Tuning a nanobody against an archaeal TusA protein

A lone tyrosine, the only one in the chain, sits on a strand of our target, in a patch shared with isoleucines, lysines and glutamates. The target is an archaeal sulfurtransferase of the TusA family, and the binder is a nanobody, a single antibody domain with three variable loops called CDR1, CDR2 and CDR3.

The target sequence is: MNIIDVRGDICPVPLLKCVKEIKKMKKGEILVVISDHPPAKRSIPIEMTEQGHKFKIYEKGPEFKIEIVVS

The starting nanobody is: QVQLVESGGGLVQAGGSLRLSCAVSGRTSSVDIVGWFRQAPGKEREFVAGIVWRSGFSYVADSAKGRFTISRDNAKNSVYLQMDSLKPEDTALYYCAAQVDRDVLKVDNDGYYDYWGQGTQVTVSS

Folding the sequences together gives this model.
């Protein structure tokens, strides 16, 4: 399981860091993206869907995490 | 320059509970994740649970899921491992460890943990 903490980053940086890290990962590995930037809650799922990855979003106060299973 | 000290280990009967503590000191603002690992005699060290220091998001290994809970107390700079429904197979030396100043955190990869405690023994009798 790999985690990137992108709290404090704004679009497009959370998405760019997520895509960059996924390129280094193997099928079945998990990436967790931790963000406090609400637009990333939409943009990251859109891109993950286009790449064919499964994901779940979890909220905790002003923060959220997106757990992504690399396909 | 992060120091970790485990406590709370001991002898307990199967089905019992223990709470391990990890006191974190030094440059605690640089800590990204605190993890618990364990090593039984003759076995490789294995990941048990981890918690992201700033957010409180956590992950528990499949072997401990539903039985162990990791939490933090930022006021005390401490991380806790609550171990319930203990089994003889949980007998091991338990370590806490920290990843510091990393762009990518690898929760279950012990090679990514920069600082380690001395370990606390947990022994579960049948």
């Amino acid at each position: 399981m790999n985690i990137i903490d992108v709290r404090g980053d704004i679009c497009p940086v959370p998405l760019l860091k997520c895509v960059k890290e996924i390129k280094k990962m193997k099928k079945g590995e998990i990436l967790v993206v931790i963000s406090d930037h609400p637009p990333a809650k939409r943009s990251i799922p859109i891109e993950m869907t286009e790449q064919g990855h499964k994901f779940k979003i979890y909220e905790k106060g002003p923060e959220f995490k997106i757990e992504i299973v690399v396909s | 320059q992060v120091q970790l000290v485990e406590s709370g280990g001991g002898l307990v009967q199967a089905g019992g509970s223990l709470r391990l503590s990890c006191a974190v000191s030094g440059r605690t603002s640089s800590v990204d994740i605190v993890g618990w690992f364990r090593q039984a005699p003759g076995k490789e060290r294995e990941f048990v649970a981890g918690i992201v220091w700033r957010s409180g998001f956590s992950y528990v290994a499949d072997s401990a899921k539903g039985r162990f809970t990791i939490s933090r107390d930022n006021a005390k700079n401490s991380v806790y491992l609550q171990m319930d429904s203990l089994k003889p197979e949980d007998t091991a030396l338990y370590y806490c460890a920290a990843q510091v100043d990393r762009d990518v955190l690898k929760v279950d990869n012990d090679g990514y943990y920069d600082y380690w405690g001395q370990g606390t023994q947990v022994t579960v009798s049948s």

Every structure here is computed, and every effect on binding is judged from those models rather than measured. A script picks the mutations and applies them to the parent sequence, meaning the best design so far. Mutations are always in the nanobody, which starts without a dependable pose on the target.

Do Arg54 to Leu and Leu105 to Trp together compromise recognition of the target? Yes, predicted recognition is compromised. The first removes a positive charge from CDR2, and the second puts a bulky ring into CDR3. Neither this mutant nor its parent can be placed reliably, so contacts cannot explain the drop.

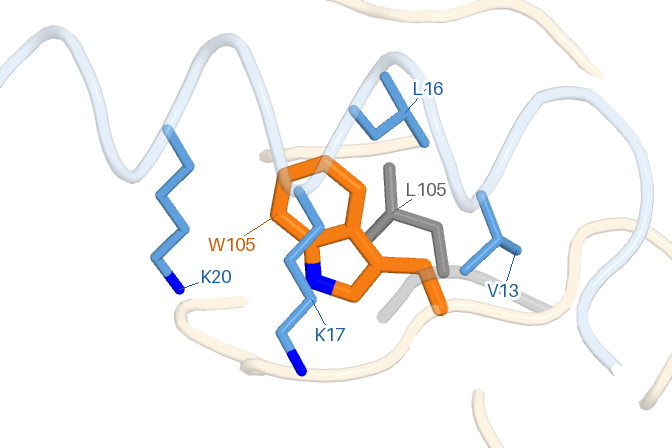
Leu105 to Trp near target Val13, Leu16, Lys17 and Lys20, with the parent laid onto the mutant's pose, the old side chain in gray, the new one in orange and target residues in blue. Only one of the repeated predictions is pictured each time, with dashes for its possible hydrogen bonds; the text follows the consensus of the predictions, so the two can differ.

With Gln99 to Glu, would the nanobody hold onto the target more firmly? No, less firmly, the models suggest. This CDR3 mutation keeps roughly the same shape while adding a negative charge. There is still no trustworthy pose to interpret, and the starting design remains the parent sequence.

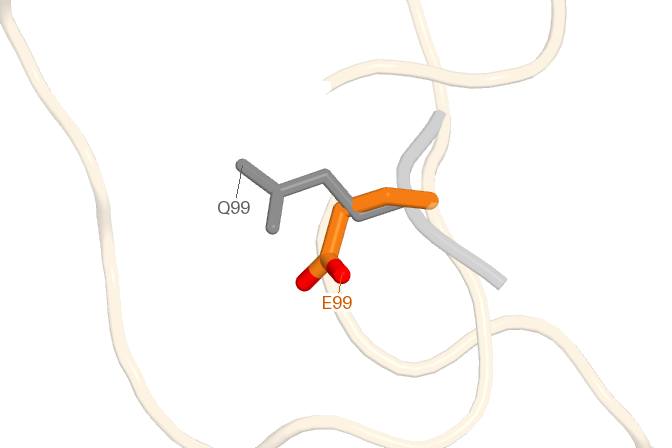
Gln99 to Glu, with no target residue close enough to draw.

Where does the mutant combining Arg54 to Glu and Phe57 to Trp land relative to the parent sequence? Above it in predicted binding. A defined pose appears, with Trp57 of CDR2 lying against the target's Ile34, Tyr58, Glu59, Lys60 and Lys65. A broad indole ring plausibly suits this surface, since even lysine and glutamate offer carbon stems to rest on. Glu54 only grazes target Arg7, though it puts a negative charge where arginine might have been repelled. The two mutations share the credit, and both are carried forward.

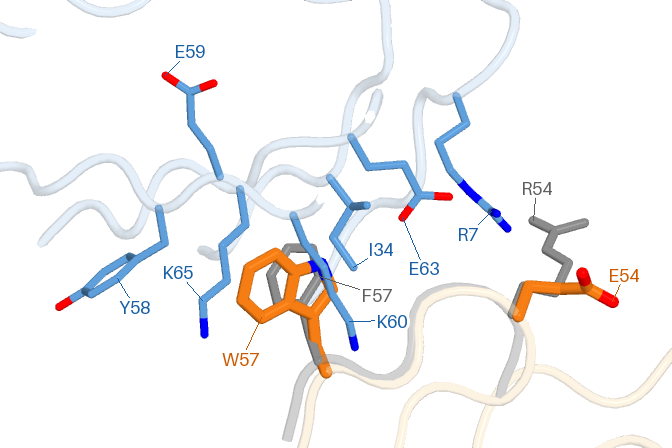
Phe57 to Trp and Arg54 to Glu, with target Arg7, Ile34, Tyr58, Lys60 and Lys65.

Does Leu105 to Ile compromise recognition? No, modelled recognition improves greatly. Both residues lie against target Ile3 and form a backbone-to-backbone hydrogen bond with it. The new contacts come from their CDR3 neighbors, as Val104 settles onto target Ile4 and Val107 onto target Ile3. Isoleucine branches right beside the backbone and favors an extended chain, so it may help this stretch lie along the target's first strand. Ile105 joins the parent sequence.

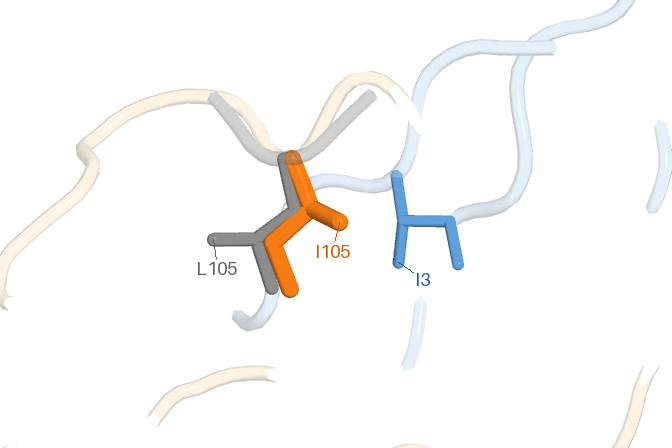
Leu105 to Ile beside target Ile3.

Would Tyr59 to Lys with Ile105 to Gln give a firmer hold? No, the predicted hold is far weaker, and the pose becomes uncertain. In the parent, Tyr59 of CDR2 rests on target Met1 and Ile3 and hydrogen bonds to target Lys65. A lysine there would face another positive charge, while Gln105 would bring a polar amide to the greasy Ile3. Either could be responsible, and neither is kept.

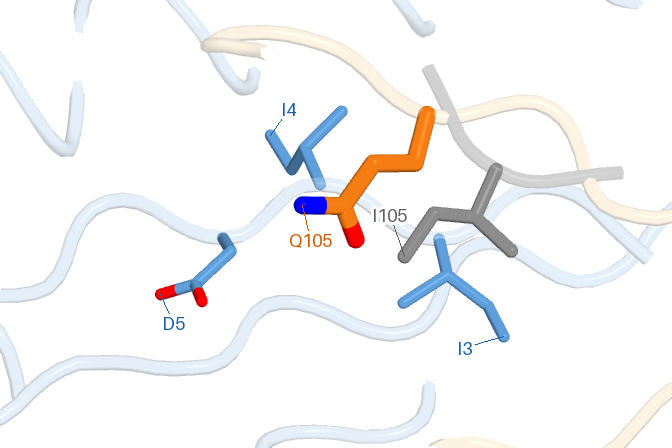
Ile105 to Gln, with target Ile3, Ile4 and Asp5.

Where does Val52 to Asp plus Asp108 to Glu land against the parent sequence? Far below it in the predictions, with no reliable pose. Val52 in CDR2 normally contacts target Ile34, and pressing a carboxylate against that hydrocarbon is likely to be costly. Asp108 in CDR3 only brushes target Met1, which makes it the less obvious suspect, but this pair cannot separate the two effects.

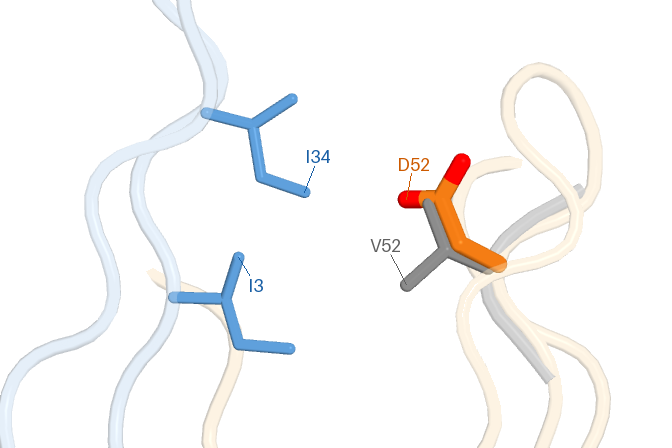
Val52 to Asp, laid onto the parent's pose near target Ile3 and Ile34.

Do Gly56 to Ile and Val107 to Ala compromise recognition? Yes, severely, according to the models. Ile56 leans on target Lys60, which glycine hardly reaches. Ala107, however, merely skims target Met1 and Ile3, giving up valine's packing on both and its backbone hydrogen bond with Met1.

CDR2 also trades contacts. Trp53 and Glu54 gain backbone hydrogen bonds to target Arg7, and Trp57 reaches target Phe64, but the bonds from Ser55 to target Lys60 and from Tyr59 to target Lys65 disappear. The new contacts apparently do not pay for the lost ones.

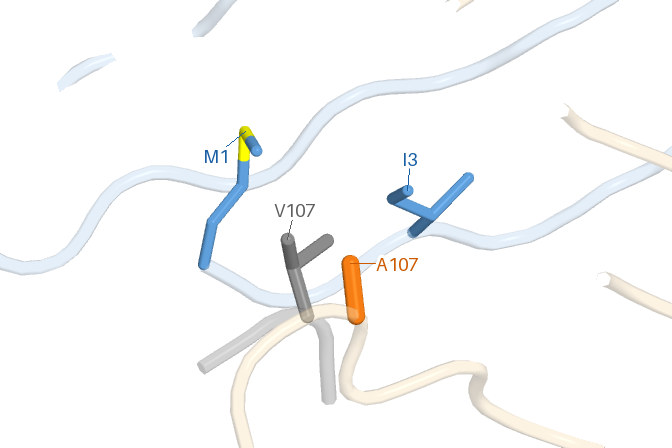
Val107 to Ala beside target Met1 and Ile3.

If the nanobody carried Asp103 to Phe and Lys106 to Gln, would it hold on more firmly? No, it is expected to hold much less firmly. In the parent's CDR3, Asp103 lightly touches target Ile3 and Ile4, and Lys106 lies against target Asn2. The mutant docks differently, with Phe103 against target Phe55 and backbone-bonded to target Ile57, and Gln106 hydrogen bonded to target Glu59. These reasonable-looking contacts belong to another arrangement and do not explain the loss by themselves.

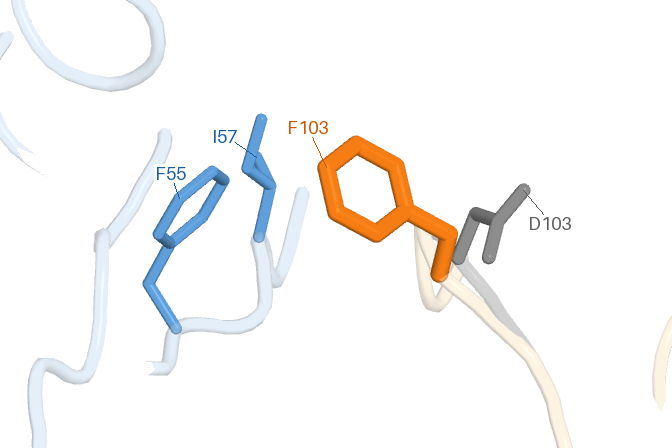
Asp103 to Phe in the mutant's pose, with target Phe55 and Ile57.

Where does Trp57 to Glu fall relative to the parent sequence? Far below it in computed binding. The ring that spans target Ile34 and the stretch from Tyr58 to Lys60 gives way to a small charged group, and the nanobody no longer has a settled pose. Lost packing is the likely cause, perhaps made worse by the target's nearby glutamates.

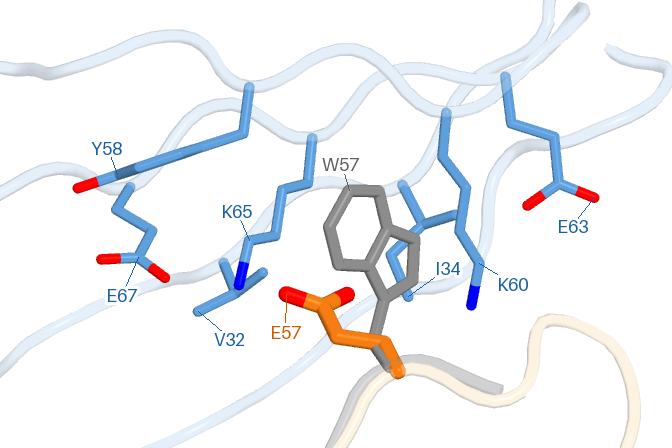
Trp57 to Glu, laid onto the parent's pose near target Ile34, Tyr58, Lys60, Glu63 and Lys65.

Is recognition compromised by Val52 to His together with Asp108 to Thr? Yes, predicted recognition falls sharply, and the placement becomes unreliable. Histidine is larger and more polar than valine, so it may fit poorly against target Ile34, while threonine removes a charge near target Met1. Both replacements of Val52 so far point toward a small nonpolar side chain, although each comes with a change at position 108.

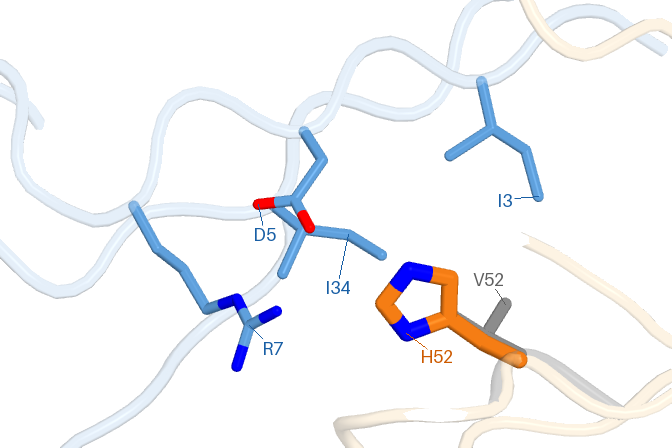
Val52 to His, laid onto the parent's pose near target Ile3, Asp5, Arg7 and Ile34.

Would Trp57 to Ile tighten the nanobody's hold? No, the modelled hold is much looser, and no convincing pose emerges. Isoleucine is thoroughly hydrophobic, so greasiness alone seems insufficient here. A compact, branched side chain probably cannot cover target Ile34, Tyr58, Lys60 and Lys65 at once as a flat ring does.

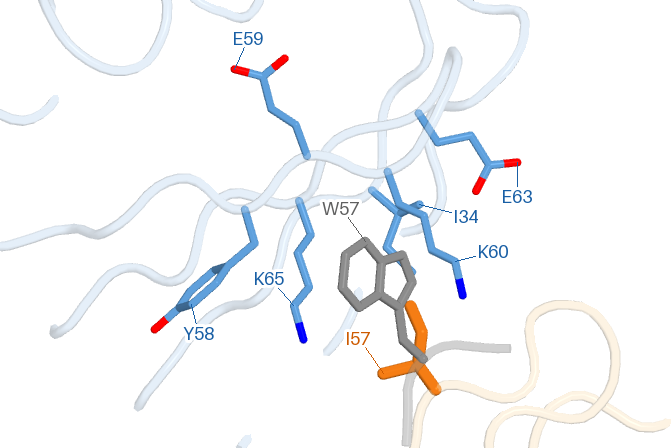
Trp57 to Ile, with target Ile34, Tyr58, Glu59, Lys60 and Lys65.

Where do Ser55 to Phe and Ile105 to Asn leave the design? Far below the parent sequence, by prediction. In the parent, Ser55 hydrogen bonds to target Glu63 and makes a backbone bond to target Lys60. The mutant sits differently, with its Phe55 on target Met1 and Glu67. Asn105 leaves target Ile3 to pair with the backbone of target Ile57 and Glu59 and rest on Tyr58. Both loops lose their usual partners, and either mutation could drive the move.

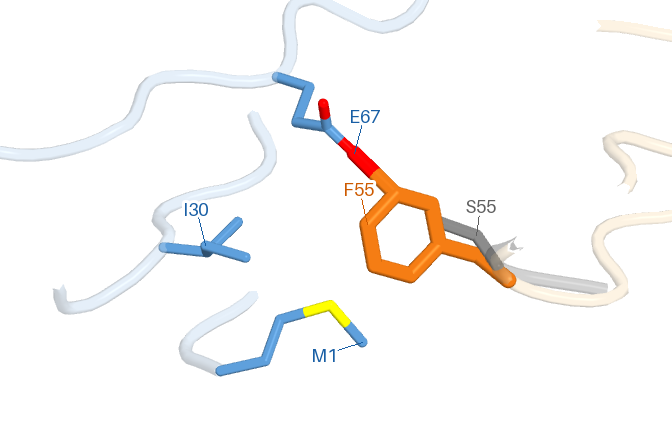
Ser55 to Phe in the mutant's pose, with target Met1, Ile30 and Glu67.

Does Trp57 to Arg compromise recognition? Yes, computed recognition is badly compromised. Arginine is long and has a flat tip, but in the altered pose it keeps only target Lys65 from among tryptophan's partners, bringing like charges together. Acidic, aliphatic and basic replacements all fare much worse, which suggests that the broad aromatic surface is what matters.

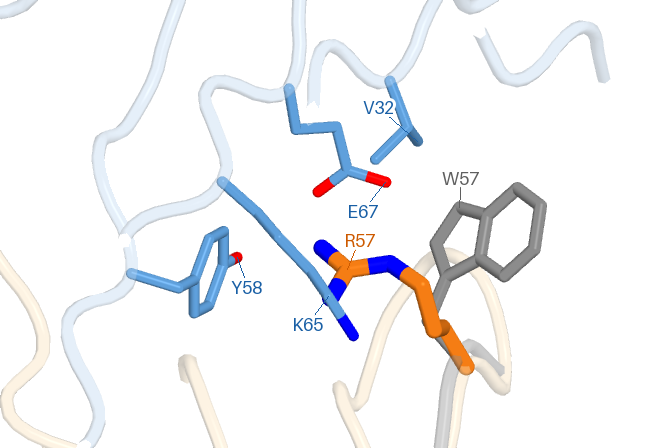
Trp57 to Arg in the mutant's pose, with target Val32, Tyr58, Lys65 and Glu67.

With Ser55 to Val, would the nanobody grip more firmly? Yes, more firmly in the models. Valine gives up serine's hydrogen bond to target Glu63, but packs against that residue and target Arg7 while keeping the backbone bond to target Lys60. Next door, the nanobody's Glu54 now forms a salt bridge with Arg7. Valine may help hold the arginine where the two charges can meet. Val55 enters the parent sequence.

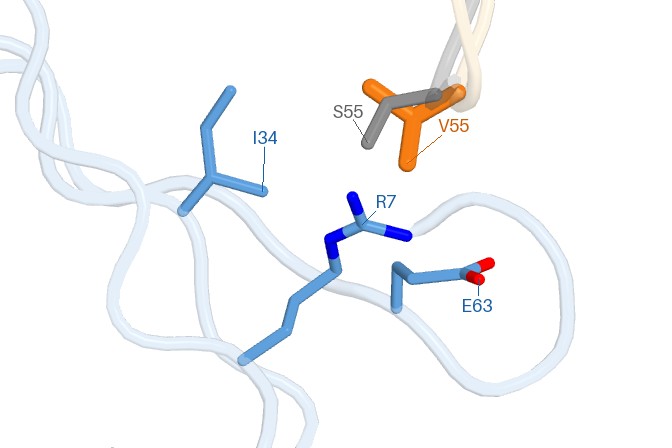
Ser55 to Val, with target Arg7, Ile34 and Glu63.

Where does the mutant with Ser29 to Phe and Asp108 to Glu land? Below the parent sequence in predicted binding. Position 29, in CDR1, makes no lasting contact with either side chain. Asp108 by now hydrogen bonds to the backbone of target Met1, and glutamate keeps that bond while adding some packing. Meanwhile, Trp57 slides from target Tyr58 and Glu59 toward Glu63 and Phe64, possibly a less favorable seat.

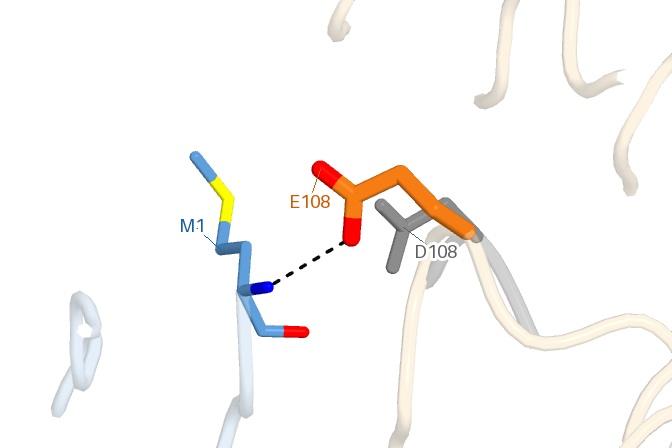
Asp108 to Glu in the double mutant, beside target Met1.

Does Asp108 to Glu alone compromise recognition? Yes, modelled recognition suffers. Glu108 again keeps the bond to target Met1 and packs against it, and Trp57 picks up target Phe64, this time without losing its other partners. The contacts do not explain the decline, but the longer acid is enough to produce one without any change in CDR1.

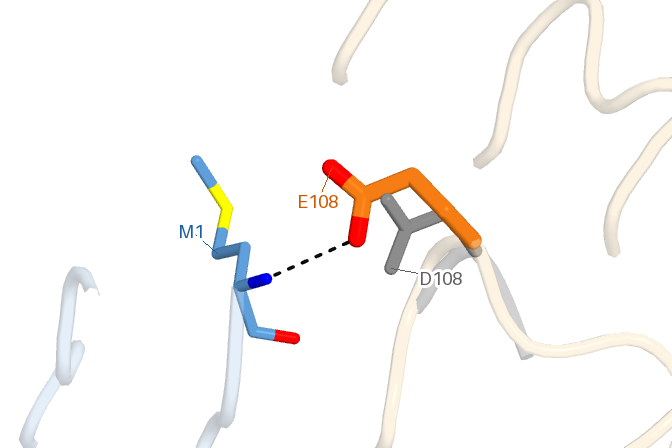
Asp108 to Glu alone, beside target Met1.

Would Ile105 to Phe make for a firmer hold? No, a far weaker one is predicted, with no dependable pose. Phenylalanine is hydrophobic too, but it is bulkier and lacks isoleucine's branch next to the backbone. It may therefore disturb the close backbone pairing with target Ile3.

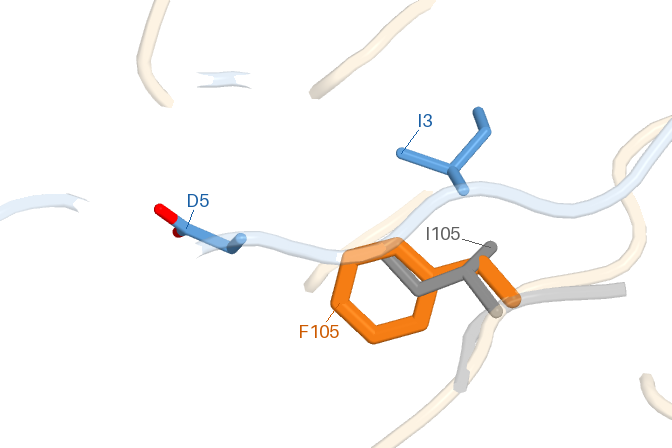
Ile105 to Phe, with target Ile3 and Asp5.

Where does Ser29 to Phe combined with Ile105 to Leu stand against the parent sequence? Far below it in the calculations, and the pose is no longer clear. Ser29 has no steady partner to lose, whereas Ile105 lies on target Ile3. Since swapping leucine for isoleucine alone gives a large predicted gain, reversing that swap is the likelier cause.

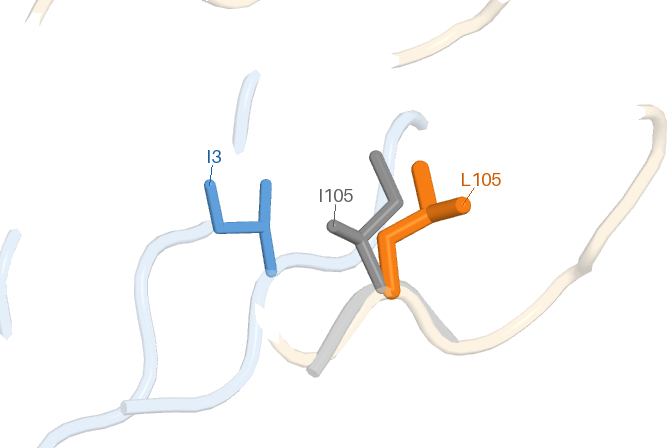
Ile105 to Leu, laid onto the parent's pose beside target Ile3.

Does Ser29 to Phe by itself compromise recognition? No, predicted recognition is essentially unaffected. Neither side chain engages the target consistently, and the parent sequence keeps its serine. This supports the reading that the two double mutants containing Phe29 suffer mainly from their changes at positions 108 and 105.

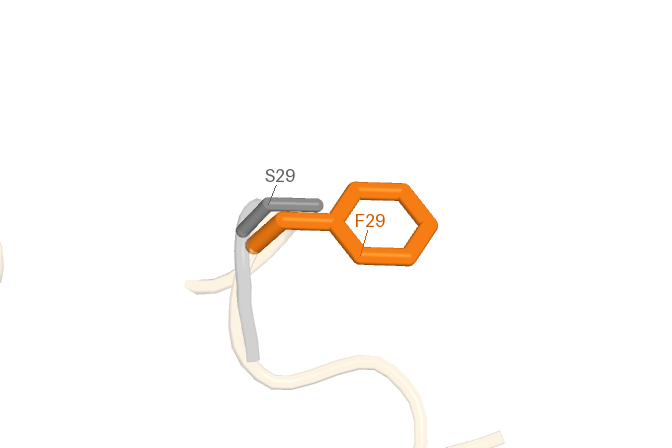
Ser29 to Phe, with no target residue close enough to draw.

The best design overall carries Arg54 to Glu, Ser55 to Val, Phe57 to Trp and Leu105 to Ile. Its predicted binding is far better than that of the starting nanobody, and its interface is modelled with confidence.

Its sequence is: QVQLVESGGGLVQAGGSLRLSCAVSGRTSSVDIVGWFRQAPGKEREFVAGIVWEVGWSYVADSAKGRFTISRDNAKNSVYLQMDSLKPEDTALYYCAAQVDRDVIKVDNDGYYDYWGQGTQVTVSS

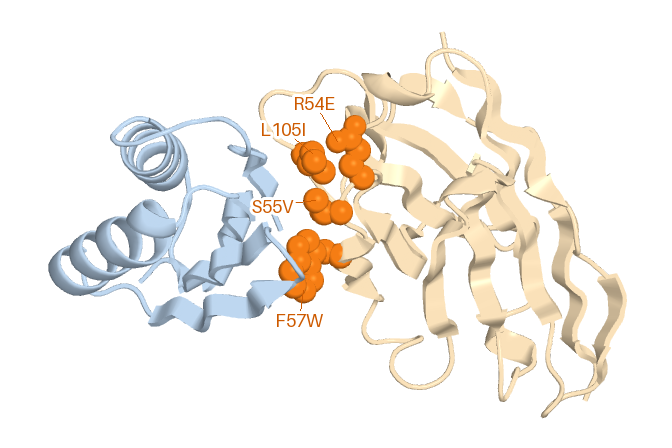
The whole final complex, with the target in pale blue, the nanobody in pale orange and the side chains that differ from the start as orange spheres.

For this target, the predictions favor a binder with two footholds. One is a stretch of CDR3 running along the target's N-terminus, where Ile105 pairs backbones with target Ile3 and Val107 with target Met1. Beside them, Val104 rests on target Asn2, Ile4 and Glu21, and Lys106 on Asn2. Position 105 appears to need a nonpolar side chain branched next to the backbone, and aspartate is preferred over glutamate at 108.

The other foothold is CDR2, centered on the large aromatic ring of Trp57, spread over target Ile34, Tyr58, Glu59, Lys60 and Lys65. Around it, the models favor a compact valine at 55 and an acid at 54 facing target Arg7. Val52 on target Ile34, Gly56 backbone-bonded to target Lys60, and Tyr59 reaching target Met1, Ile3 and Lys65 also look worth keeping, though they are only ever changed alongside another residue.

The predictions argue most directly against giving up the ring at 57 or putting leucine or phenylalanine at 105, and more tentatively against polar groups at 52 and 105 or a trimmed side chain at 107. They also caution against chasing extra contacts, since several mutants gain some and are still expected to bind less well.